Nanobody variants against an actinomycete barstar-domain protein

The nanobody covers a helical surface on a barstar domain-containing protein from Actinomycetes, where aspartates and an arginine border a hydrophobic patch. All structures and outcomes here are computed rather than measured.

Target: MPTPDALPRWLDLRDGPAPAGDRTVGGQACRTRAGLFAEFARALAFPAHFGANWDAFADCLRDAVQADPVLTVAHAEDLLVAEPHHLPVLLDIVSVLAQTTAPVTLILHAVPPSTQLVARLHAALPR

Starting nanobody: QVQLVESGGGMVQPGGSLRLSCAASGFTFSFAAMSWVRRAPGKGPEWVSTIGAFDGSTNYADSVKGRFTISRDNAKNTLYLQMNSLKPEDTALYYCAARDFTTREIHWGQGTQVTVSS

Co-folded model of the target and the binder:
Amino acid sequence: MPTPDALPRWLDLRDGPAPAGDRTVGGQACRTRAGLFAEFARALAFPAHFGANWDAFADCLRDAVQADPVLTVAHAEDLLVAEPHHLPVLLDIVSVLAQTTAPVTLILHAVPPSTQLVARLHAALPR
Amino acid sequence: QVQLVESGGGMVQPGGSLRLSCAASGFTFSFAAMSWVRRAPGKGPEWVSTIGAFDGSTNYADSVKGRFTISRDNAKNTLYLQMNSLKPEDTALYYCAARDFTTREIHWGQGTQVTVSS
């Protein structure tokens, strides 16, 4: 029986603002799936022909984490809040990438700290 | 060992229906995008349909759209193709193909024959 308080090793939830950087994903731009695709494509330099679907996203994300396996999301409290049924899909993709030989870490920064985000993460994580 | 085994082919009259199945083993089925590809006599391979690994999105060649339906059952490691309103030009050897997300490998089945004839 999994404990409800444990997060997987590849998921790190932090209080406070994310470091500034070109590769930081802005969670405020990721309230929908379409916004999330655009913002990850910007931050991680996805190819110009990136298709607007989760399988294409997974392929591009896999390539992006080969160079740098740390994914940082600012304002993660906003992540997919307008389309919350997509959060399990995002986490499923990252969990599959974390099973490869290259360690992948998703760092989520919440400002302010968010018990709702914690609850959403536990509900969306692969079993 | 990776295996993709197609079944459900056969002979059918124009306007008829068939359902193809592809049983998969030896890889994580849910992490693969799954496709049907067909080869008509004397022709090269023609992509028919794909269903995504992560969001189940479906895409179809124009020649089959509205007549064929791709689906998958991840609990049974099985891919399906429901073929309705069959035409003589659908006659072909139908192959199941898997694109494994984690290995980037493409795996192919042996094919199942569909013949549409009066």
């Amino acid at each position: 029986m999994p404990t409800p308080d444990a997060l997987p090793r590849w998921l790190d939830l932090r209080d406070g603002p994310a470091p500034a950087g070109d590769r930081t994903v802005g969670g405020q731009a990721c309230r929908t799936r379409a916004g999330l695709f655009a913002e990850f494509a910007r931050a991680l330099a996805f190819p110009a022909h990136f298709g607007a679907n989760w399988d294409a996203f997974a392929d591009c994300l896999r390539d992006a984490v080969q160079a740098d396996p740390v994914l940082t999301v600012a304002h993660a409290e906003d992540l997919l809040v307008a389309e919350p049924h997509h959060l399990p899909v995002l986490l499923d993709i990252v969990s599959v990438l974390a099973q490869t030989t290259a360690p992948v870490t998703l760092i989520l920064h919440a400002v302010p700290p968010s018990t709702q985000l914690v609850a959403r993460l536990h509900a969306a994580l692969p079993r | 060992q990776v295996q993709l085994v197609e079944s459900g082919g056969g002979m059918v009259q124009p306007g008829g229906s068939l359902r193809l199945s592809c049983a998969a083993s030896g890889f994580t089925f849910s992490f693969a995008a799954m496709s049907w590809v067909r080869r008509a006599p004397g022709k090269g391979p023609e992509w028919v349909s794909t269903i995504g690994a992560f969001d189940g999105s479906t895409n179809y060649a124009d020649s089959v759209k509205g007549r064929f339906t791709i689906s998958r059952d991840n609990a049974k490691n099985t891919l399906y193709l429901q073929m309705n309103s069959l035409k003589p030009e659908d006659t072909a050897l139908y192959y199941c193909a898997a694109r494994d997300f984690t290995t980037r490998e493409i795996h192919w089945g042996q094919g199942t024959q569909v013949t549409v004839s009066s």

Numbering runs sequentially along each chain, with no antibody scheme. Binder F31 in CDR1, F54 in CDR2 and F101 in CDR3 together cover target A58, I93, V96 and L97, while binder R99 and R104 pair with target D59 and D63. Each trial mutates the template, meaning the best nanobody so far.

The first trial is S30->R, at a CDR1 serine with no lasting target contact. In this variant, predicted binding is stronger than in the template. The arginine forms a salt bridge with target D92, probably the source of the gain, although several CDR3 contacts also shift. R30 is carried forward.

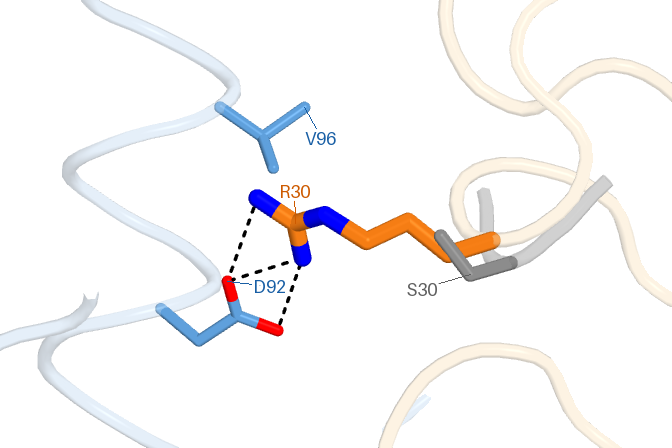
S30->R with target D92 and V96, showing the old side chain in gray, the new in orange and the target in blue. Only one of the repeated predictions is pictured each time, with dashes for its possible hydrogen bonds; a bond that most other predictions lack is treated as absent in the text.

G52->R/A53->P changes a CDR2 glycine that grazes target D55 and an alanine whose backbone hydrogen-bonds to it. The pair seems highly unfavorable to modelled binding. The nanobody can no longer be placed reliably. Arginine may lack room, and proline has no amide hydrogen to donate, but their effects cannot be separated.

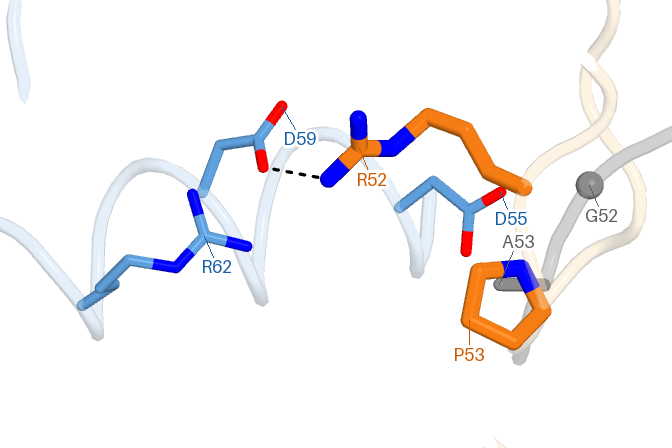
G52->R/A53->P with target D55, D59 and R62.

R99->Y replaces the CDR3 arginine that pairs with target D59. Afterward, the nanobody is expected to bind much as before. Tyrosine hydrogen-bonds to the same aspartate, which binder F101 now also touches, so the charge appears dispensable. The template keeps R99.

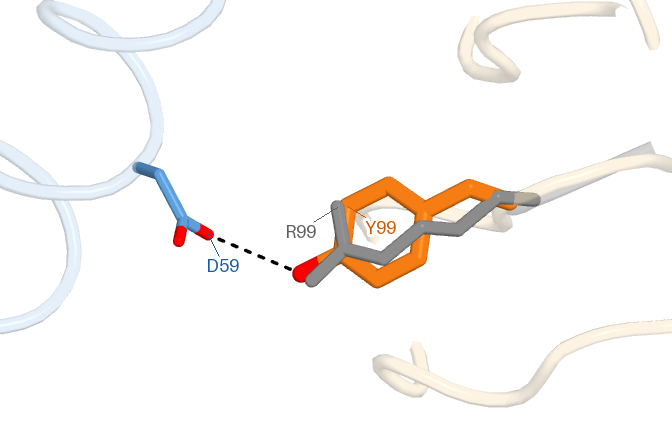
R99->Y with target D59.

A53->H enlarges the alanine whose backbone bonds to target D55. Predicted binding moves downward. That bond survives and the ring rests against the aspartate, but binder T102 and R104 lose hydrogen bonds, suggesting that the nanobody sits a little differently.

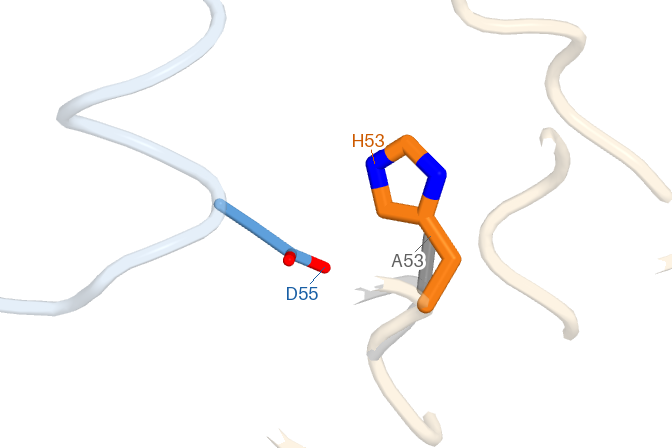
A53->H with target D55.

F31->H changes the CDR1 ring lying against target V96. In silico, affinity is on par with the template. Histidine keeps that contact and adds a hydrogen bond to target D92, perhaps offset by the cost of taking a polar ring out of water. It is not adopted.

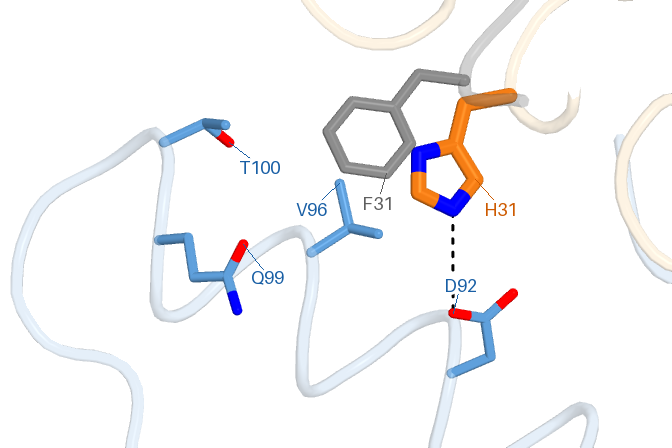
F31->H with target D92, V96, Q99 and T100.

F31->V puts a small branched side chain in place of the same ring on target V96. The modelled association is stronger than the template's. Valine touches the same residue, so the contacts offer no explanation, though an aliphatic group may fit more comfortably than a ring. V31 joins the template.

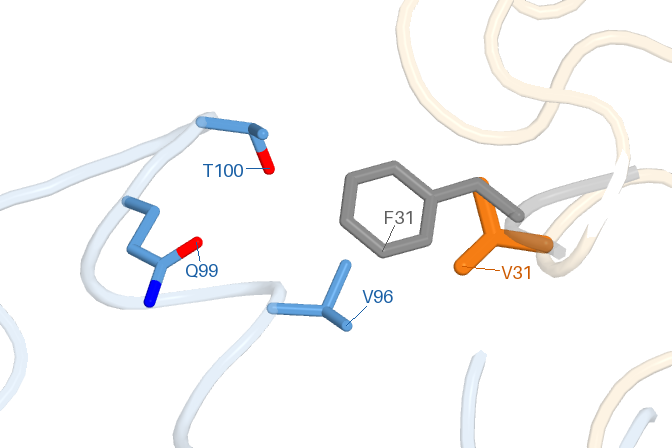
F31->V with target V96, Q99 and T100.

R30->D/F54->M alters both the arginine paired with target D92 and the phenylalanine that lies against target D55, A58 and I93. Together they appear very damaging to predicted binding. No dependable binding mode emerges. Repulsion between aspartates and loss of the ring's packing are both plausible, and this trial isolates neither.

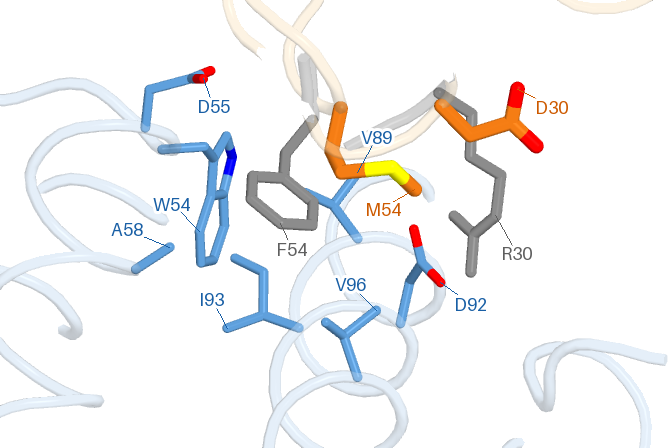
R30->D/F54->M laid onto the template's pose, with target W54, D55, A58, V89, D92, I93 and V96.

R30->F swaps the partner of target D92 for an aromatic ring. After this mutation, the nanobody is predicted to bind more loosely. Phenylalanine settles against target V96, but that hydrophobic contact apparently does not repay the lost salt bridge.

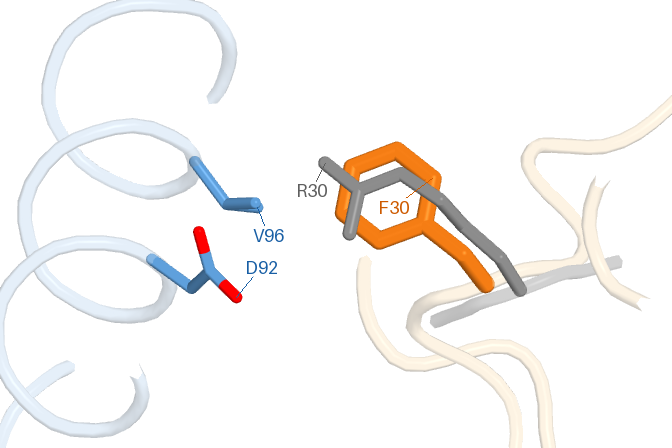
R30->F with target D92 and V96.

A53->N returns to the alanine with a backbone bond to target D55. Computed binding falls steeply. The bond persists and binder F54 even adds contacts with target D92 and V96, so the contacts do not explain the fall. The loop may prefer a small nonpolar residue, though size alone cannot say why asparagine costs more than histidine.

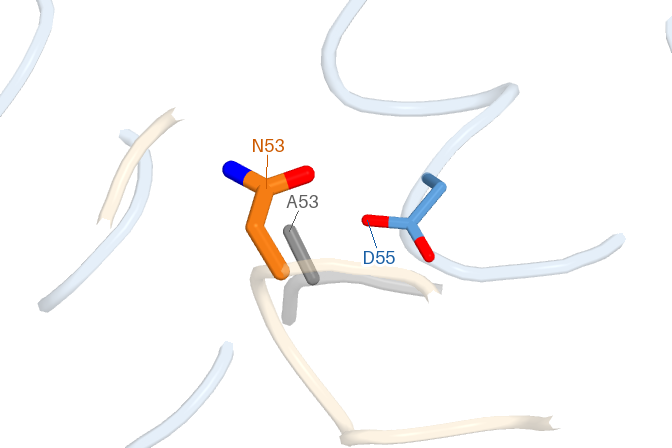
A53->N with target D55.

R99->N shortens and neutralizes the side chain paired with target D59. Modelled affinity is level with the template. Asparagine makes no persistent target contact, which, together with the tyrosine result, suggests that this salt bridge contributes little. R99 stays.

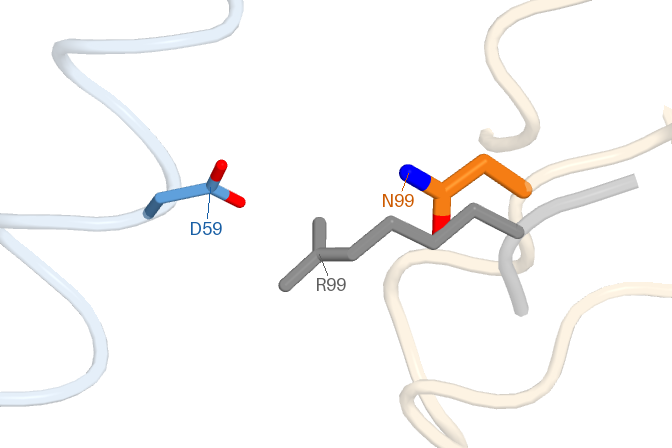
R99->N with target D59.

F54->I replaces the ring against target D55, A58 and I93, this time on its own. In this variant, predicted binding is far weaker than in the template. The complex has no well-defined arrangement. Hydrophobicity alone seems insufficient, and a branched side chain probably cannot reproduce the packing of a flat ring.

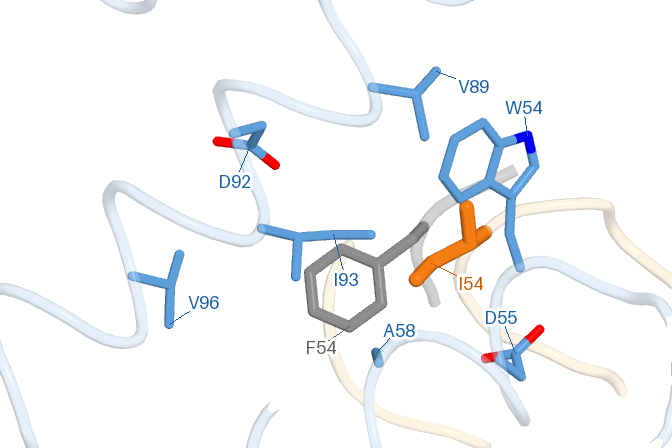
F54->I with target W54, D55, A58, V89, D92, I93 and V96.

I106->D puts a charge at a CDR3 position that makes no regular contact with the target. It seems favorable to modelled binding. The aspartate also stays off the target, but binder R104 gains a salt bridge with target D59, so the effect may be indirect, through the shape of the loop. D106 is carried forward.

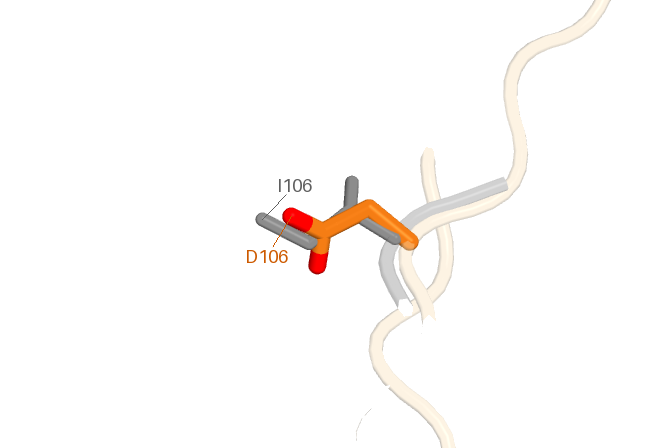
I106->D, with no target residue near enough to draw.

R30->H puts a shorter, mostly neutral residue in place of the arginine bridging to target D92. The nanobody is then expected to hold less tightly. Histidine hydrogen-bonds to that aspartate, and binder R104 loses its links to target D59. As with phenylalanine, the missing positive charge is a likely cause.

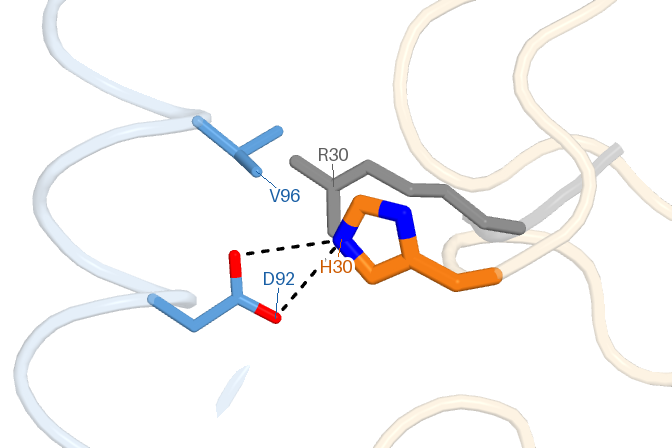
R30->H with target D92 and V96.

F54->V substantially shrinks the side chain covering target D55, A58 and I93. The predicted direction for binding is sharply downward. As with isoleucine, there is no trustworthy pose, which supports the idea that this site needs the ring's breadth and shape.

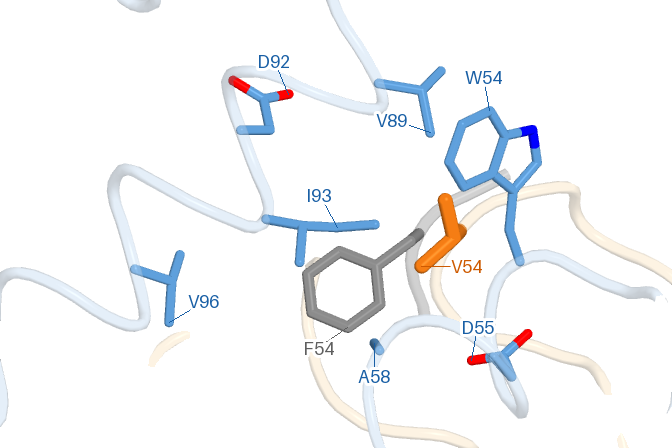
F54->V with target W54, D55, A58, V89, D92, I93 and V96.

D55->K reverses the charge of the binder's own D55, which rests on target W54 close to target D55. In silico, affinity declines greatly relative to the template. Lysine touches target V89 instead of W54, and CDR3 loses its bonds to target D59. Relieving the repulsion might look attractive, but the lost contacts presumably matter more.

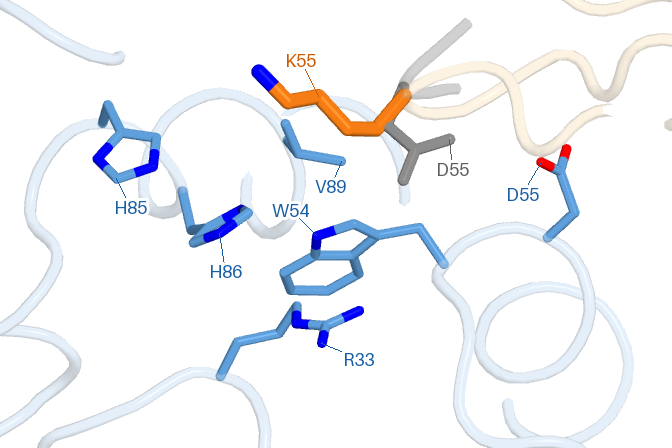
Binder D55->K with target R33, W54, D55, H85, H86 and V89.

G52->N/F101->V changes the glycine beside target D55 and the CDR3 ring spanning target A58, R62, V96 and L97. The computed interaction is much weaker than the template's. Asparagine presses on target D55, while valine touches target D55, A58 and D59 and misses R62, V96 and L97. Lost hydrophobic coverage, crowding in CDR2, or both could be responsible.

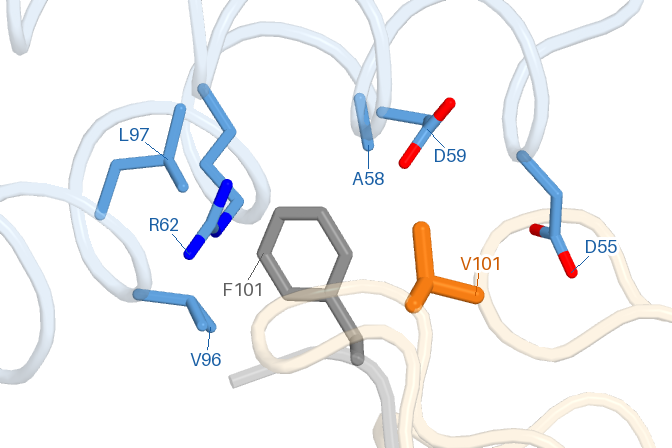
F101->V with target D55, A58, D59, R62, V96 and L97.

V31->L/T102->I changes the valine on target V96 and a CDR3 threonine that touches target T100 and bonds through its backbone to target R62. The pair appears favorable to predicted binding. Leucine stays on target V96, while isoleucine has no stable target contact. Binder F101 takes over the backbone bond to target R62, binder D55 reaches target V89, and binder R104 releases target D59. These mixed changes give no clear reason, and neither mutation can be credited alone. Both are kept.

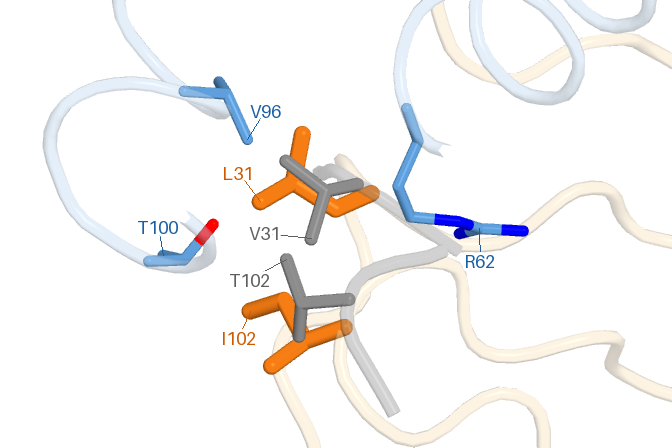
V31->L/T102->I with target R62, V96 and T100.

The best design overall carries S30->R/F31->L/T102->I/I106->D. It is predicted to bind far better than the start, with a confidently modelled interface.

Final nanobody: QVQLVESGGGMVQPGGSLRLSCAASGFTFRLAAMSWVRRAPGKGPEWVSTIGAFDGSTNYADSVKGRFTISRDNAKNTLYLQMNSLKPEDTALYYCAARDFITREDHWGQGTQVTVSS

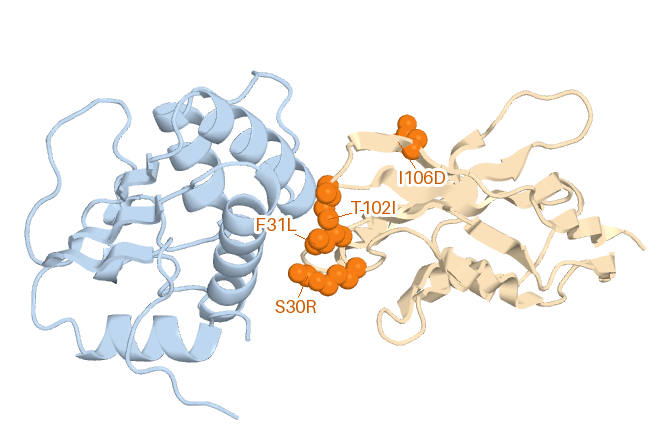
The final complex, with the target pale blue, the binder pale orange and side chains that differ from the start as orange spheres.

The predictions favor a binder with phenylalanine at 54, over target A58 and I93, and probably another at 101, reaching target V96 and L97, although that one is changed only in a pair. In CDR1 they favor arginine at 30 to pair with target D92, and an aliphatic residue at 31 against target V96. CDR2 does best with alanine at 53, aspartate at 55 against target W54 and, on less direct evidence, glycine at 52. In CDR3, R104 pairs with target D63, aspartate at 106 seems to help indirectly, and position 99 is tolerant. The changes to avoid are removing the positive charge at 30, putting larger polar residues at 53, trading the ring at 54 for an aliphatic chain, and placing lysine at 55.